Mutating a minibinder against aldoketomutase

The target is aldoketomutase, with the sequence: MRTLHFGLRVADLERSLGFYTAIGYEVVGTVPETEFGSLTMLKLPGDGFVAIELVHDPTNGELDLGTGLNHFVIKVESMDATITELAAKGITAEAPGSPNGSDDFLTSWITDPDGNRIELVQWPAGHPDGITAADWPD

The starting minibinder has the sequence: SMPLTKEQEAQLLMMFRFMYNAIKRANGGKVDEEAMARYYREVKEAIENNPEALKEFRQEFREFMAQFR

Every structure and every effect on binding described here comes from computation, not from experiment.

Is M36R likely to harm binding? The binder's M36, in helix 2, only grazes the target's P99. No, the mutation is predicted to help, and it is carried forward. R36 has the same marginal contact, but elsewhere the binder's R17 settles against the target's P99, and the binder's R58 forms a salt bridge with the target's D138. The benefit may therefore be indirect, since the contact at position 36 does not explain it.

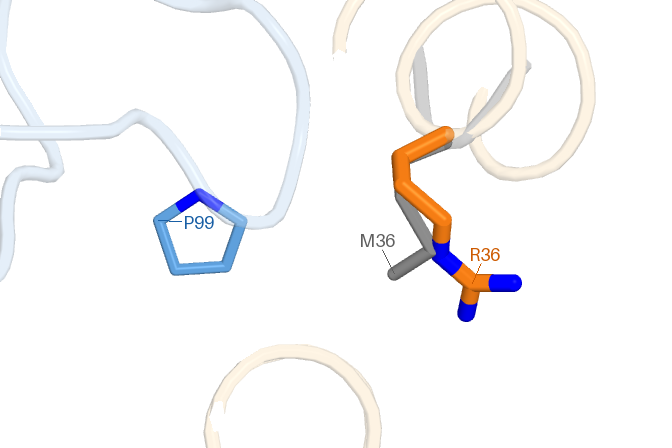
M36R beside the target's P99, with the old side chain in gray, the new one in orange and the target in blue. Throughout, dashed lines are the polar contacts of just the one model drawn; some don't hold up in repeat predictions, and the text doesn't count them.

Is R25N predicted to weaken binding, as my colleague thinks? The binder's R25, in helix 1, has no lasting contact with the target. Yes, predicted binding is poorer than for the best design so far, so R25 stays. N25 finds no steady partner either, and the contacts leave the loss unexplained.

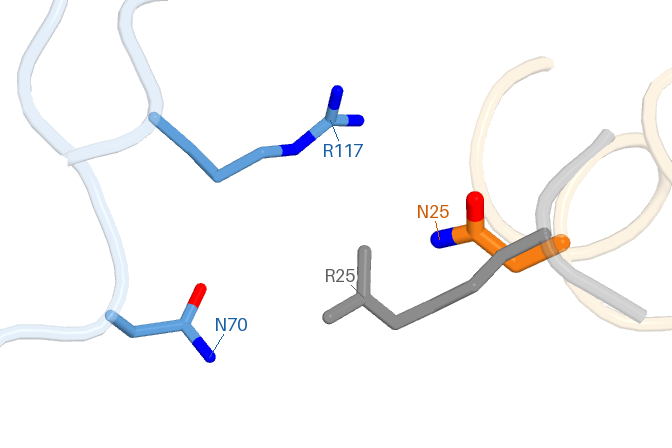
R25N with the target's N70 and R117.

I need a binder at least as good as the best design so far. Does K24L clear that bar? The binder's K24, in helix 1, forms a salt bridge with the target's E94. No, it is predicted to fall far short. The variant cannot be placed on the target with confidence, so its contacts are unknown. Leucine has no charge to offer E94, which suggests that the salt bridge is an important anchor.

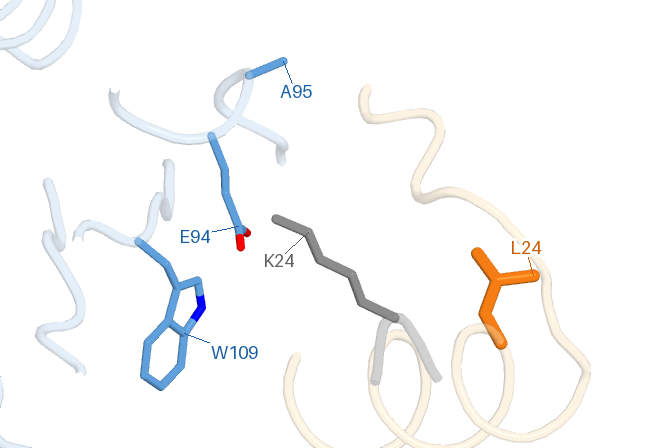
K24L laid onto the earlier design's pose, with the target's E94, A95 and W109.

Is E33D likely to be harmful? The binder's E33, in helix 2, rests against the target's G97 and hydrogen bonds to the backbone of S98. Yes, it is predicted to weaken binding. D33 keeps the charge but has no steady contact with the target, probably because a side chain one carbon shorter cannot reach the loop.

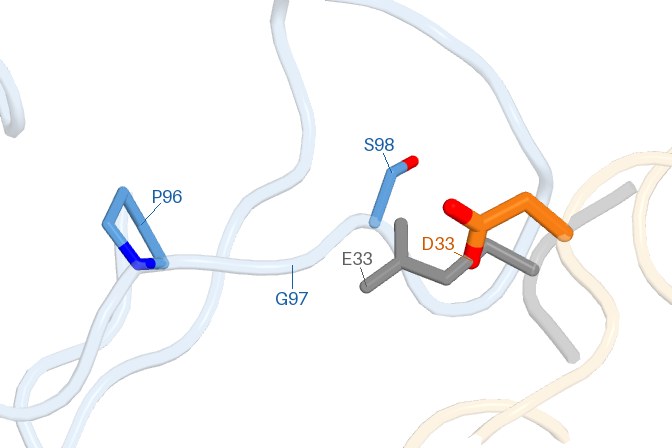
E33D with the target's P96, G97 and S98.

My colleague thinks Q11Y has poorer predicted binding than the best design so far. Is that so? The binder's Q11, in helix 1, lies against the target's D135 and P137. Yes, the predicted loss is large. No reliable bound arrangement emerges, so any reason is tentative, but a rigid aromatic ring may not fit where the slender, flexible glutamine does.

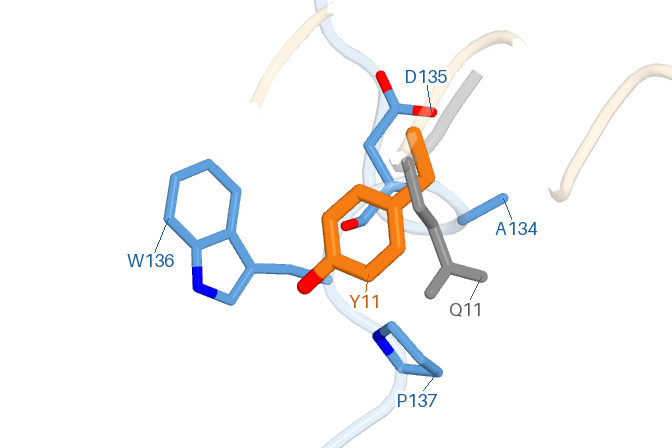
Q11Y laid onto the earlier design's pose, with the target's A134, D135, W136 and P137.

Does N21R at least match the best design so far? The binder's N21, in helix 1, sits against the target's W109 and hydrogen bonds to both W109 and E119. No, its predicted binding falls short. R21 makes a salt bridge with the target's E119 and a hydrogen bond to H71, but gives up W109. The binder's M14 also loses the target's I131, and the binder's R17 loses the target's P99 and V121. The long side chain seems to win its new partners at the expense of the surrounding fit.

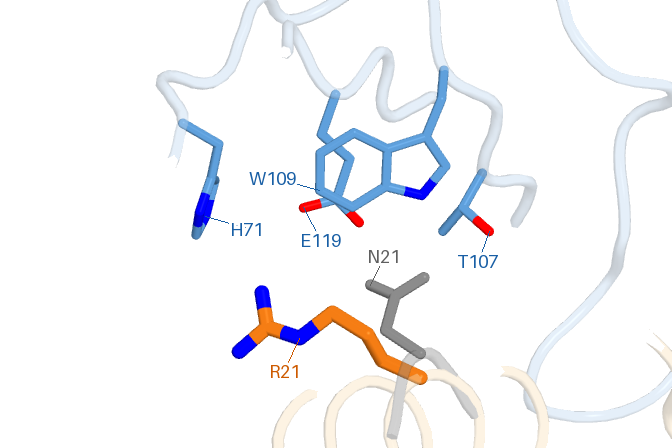
N21R with the target's H71, T107, W109 and E119.

Is L13Q likely to hurt binding? The binder's L13, in helix 1, nestles against the target's F105 and P124. Yes, the computed harm is large. Q13 still meets F105 but loses P124. A polar amide is probably a poor substitute for leucine on this nonpolar patch.

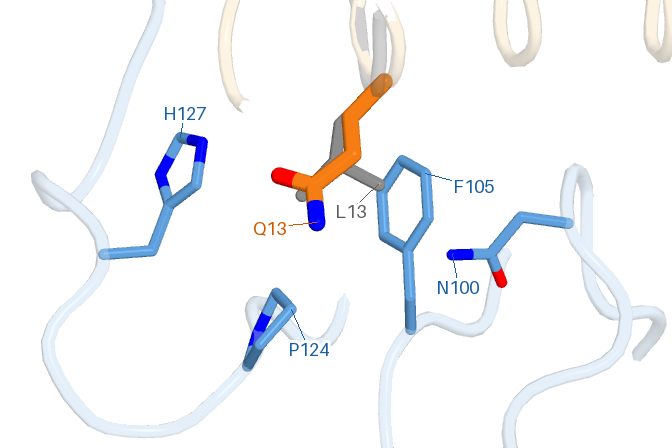
L13Q with the target's N100, F105, P124 and H127.

Is my colleague right that L13F has poorer computed binding? It puts an aromatic ring in place of the same leucine, next to the target's F105 and P124. Yes, it is predicted to bind far more poorly, and L13 is retained. F13 keeps both partners and adds the target's H127, so lost contacts are not the explanation. Taken with L13Q, this suggests that the site needs leucine's size and shape as well as its hydrophobicity.

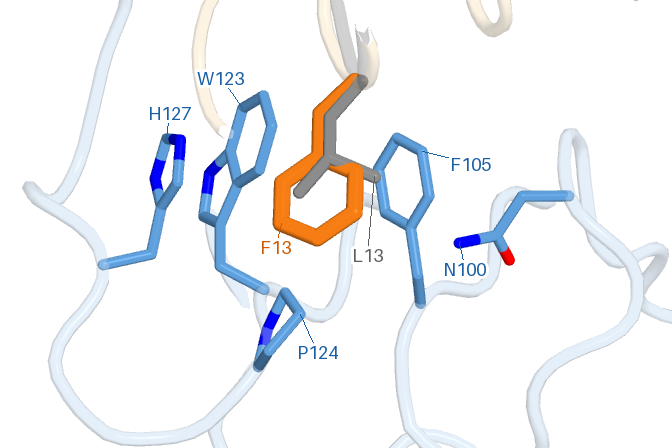
L13F with the target's N100, F105, W123, P124 and H127.

Does A10N meet the standard of the best design so far? The binder's A10, in helix 1, lightly brushes the target's H127 and D135. Yes, it is predicted to surpass it, and A10N is carried forward with M36R. N10 makes faint contact with those residues and with the target's P128. The binder's Q11 regains a hydrogen bond to the target's A134 backbone that it had in the starting design, while the binder's R17 leaves the target's P99. A small, neutral amide may suit this polar edge and help its neighbor settle.

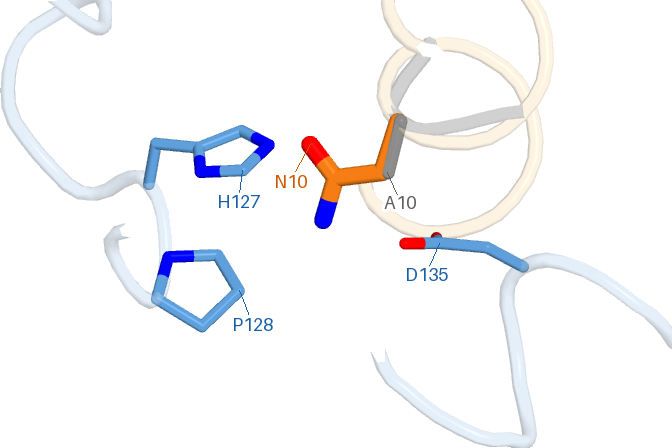
A10N with the target's H127, P128 and D135.

Is N21Q likely to be detrimental? It lengthens the binder's asparagine that hydrogen bonds to the target's W109 and E119. Yes, predicted binding drops sharply. Q21 bonds to the target's T107 and E119 and no longer touches W109. The binder's R17, E33 and R62 also lose their respective contacts with the target's V121, G97 and D138. Both longer replacements abandon W109, so asparagine's short reach appears to be what fits here.

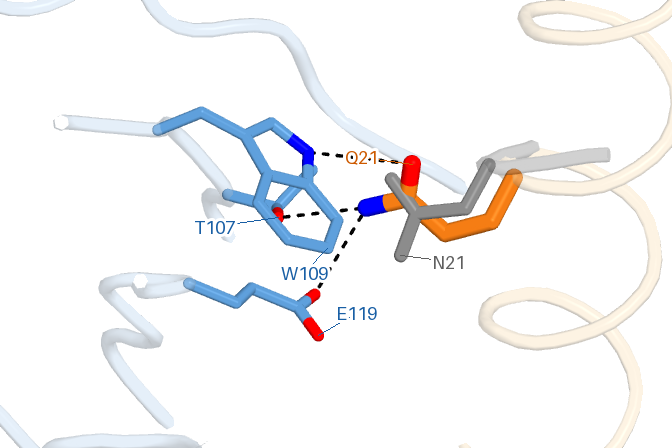
N21Q with the target's T107, W109 and E119.

Would you agree with my colleague that F18N weakens modelled binding? The binder's F18, in helix 1, presses against the target's I131 and W136. Yes, the variant is predicted to be much weaker. N18 has no stable contact with the target. The binder's N10 draws closer to the target's D135, but the binder's E33 and R62 lose the target's G97 and D138, respectively. A small polar residue presumably cannot cover the hydrophobic surface that the ring buries.

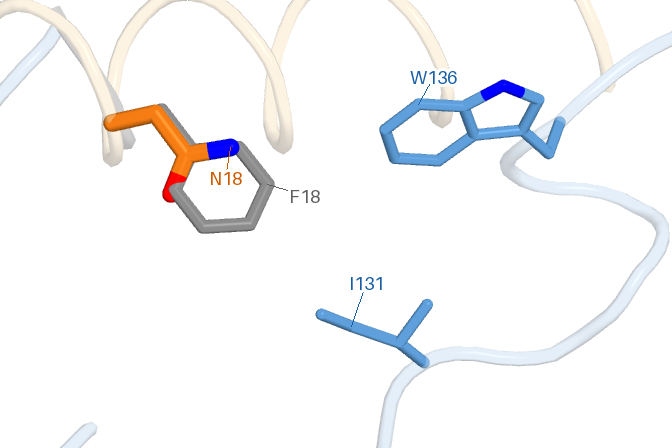
F18N with the target's I131 and W136.

Is E33I at least as good as the best design so far? It replaces the binder's glutamate that touches the target's G97 and bonds to the S98 backbone. No, the prediction puts it below that bar. I33 only skims the target's S98 and G101. Its side chain cannot form a hydrogen bond, which likely accounts for the loss.

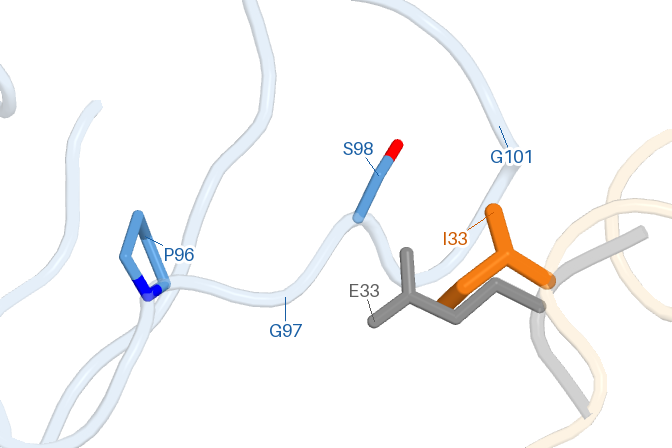
E33I with the target's P96, G97, S98 and G101.

Is N10D likely to harm binding? The binder's N10 is in light contact with the target's H127, P128 and D135. Yes, the modelled binding is weaker. D10 puts a negative charge close to the target's D135, and repulsion is the probable cost. The binder's K6 gains a hydrogen bond to the target's G126 backbone, while the binder's E33 slips off the target's G97.

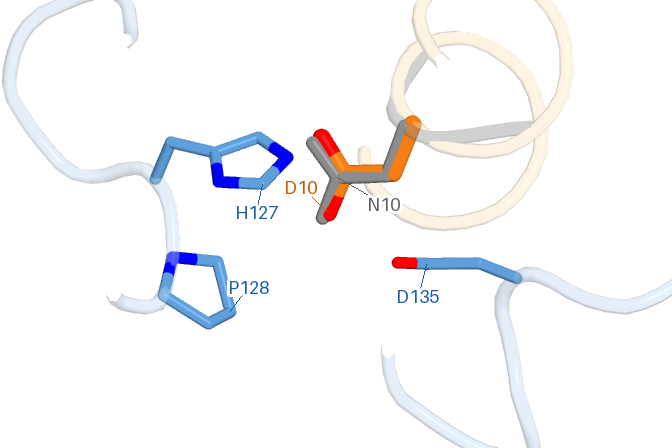
N10D with the target's H127, P128 and D135.

My colleague thinks the predicted binding of N10L is poorer than that of the best design so far. What is your opinion? The mutation exchanges the binder's amide near the target's H127, P128 and D135 for a hydrophobic side chain. The prediction backs your colleague by a wide margin, so N10 stays. L10 sits more firmly against H127 and D135, and the binder's R17 returns to the target's P99. However, the binder's Q11 loses its bond to the target's A134, and the binder's E33 loses the target's G97. Nonpolar bulk against a charged aspartate may be costly and may shift the helix.

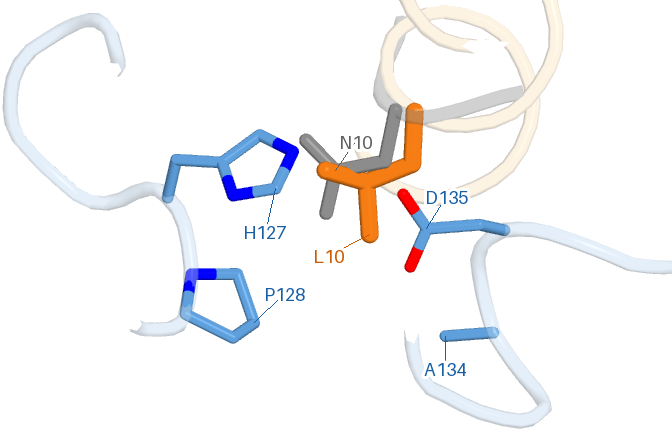
N10L with the target's H127, P128, A134 and D135.

Does Y40N clear the bar set by the best design so far? The binder's Y40, in helix 2, leans on the target's N100. No, it is predicted to miss by a long way. Its position on the target is too uncertain to read contacts from, but asparagine plausibly lacks the reach and broad face with which tyrosine supports this loop.

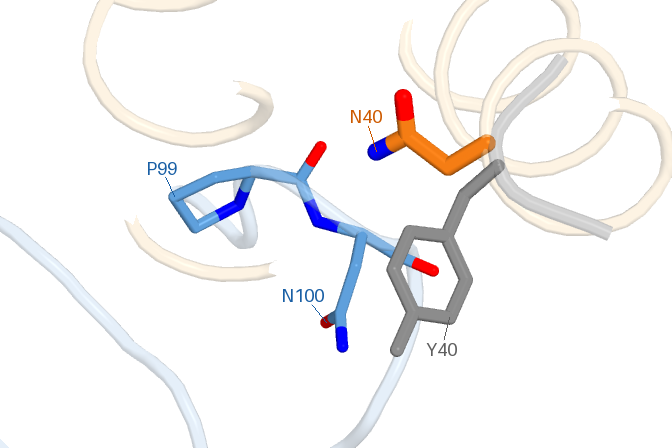
Y40N laid onto the earlier design's pose, with the target's P99 and N100.

Is E33N likely to be harmful? It puts a neutral amide where the binder's glutamate meets the target's G97 and S98 backbone. Yes, binding is expected to weaken, and E33 is kept. N33 holds no steady contact with the target. Aspartate, isoleucine and asparagine all lose the backbone hydrogen bond, which suggests that it takes an acceptor with glutamate's reach.

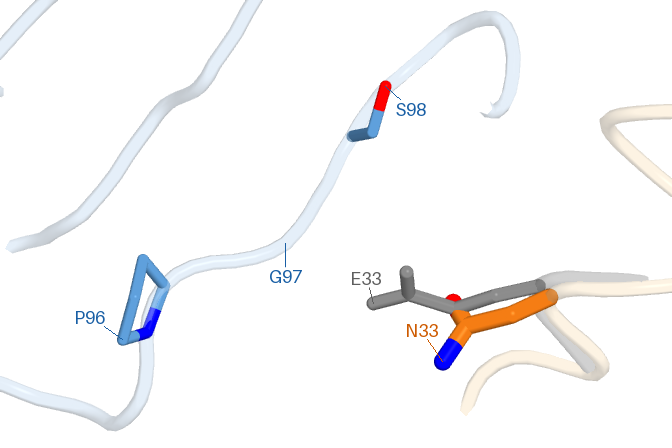
E33N with the target's P96, G97 and S98.

The best design overall is A10N/M36R, which has a confidently modelled interface and is predicted to bind better than the start. Its sequence is: SMPLTKEQENQLLMMFRFMYNAIKRANGGKVDEEARARYYREVKEAIENNPEALKEFRQEFREFMAQFR

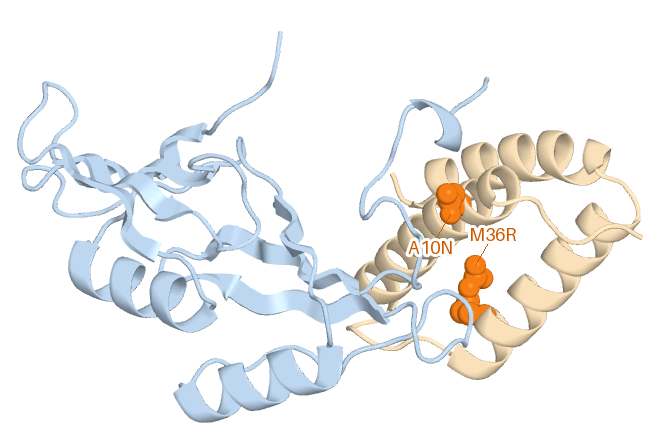
The whole final complex, with the target in pale blue, the binder in pale orange and the side chains of A10N/M36R as orange spheres.

What, then, does this target want from a binder? The predictions favor an interface carried mainly by helix 1. Its hydrophobic part has the binder's L13 on the target's F105 and P124, and the binder's M14 and F18 on the target's I131 and W136. Its polar part pairs the binder's slender Q11 with the target's A134 backbone, the short amide of N21 with the target's W109 and E119, and the positive K24 with the target's E94. The binder's F16, R17 and Y20 also line the interface, although, like M14, they are untested by mutation.

From helix 2, the predictions favor the long acceptor E33 and the aromatic Y40 against the target's loop from G97 to N100. At the binder's margins, they prefer a neutral asparagine at position 10 and arginine at positions 25 and 36. They argue against making the hydrophobic anchors polar, enlarging positions 11, 13 or 21, shortening positions 33 or 40, removing the charge at position 24, and placing an acidic or bulky nonpolar residue at position 10, beside the target's D135.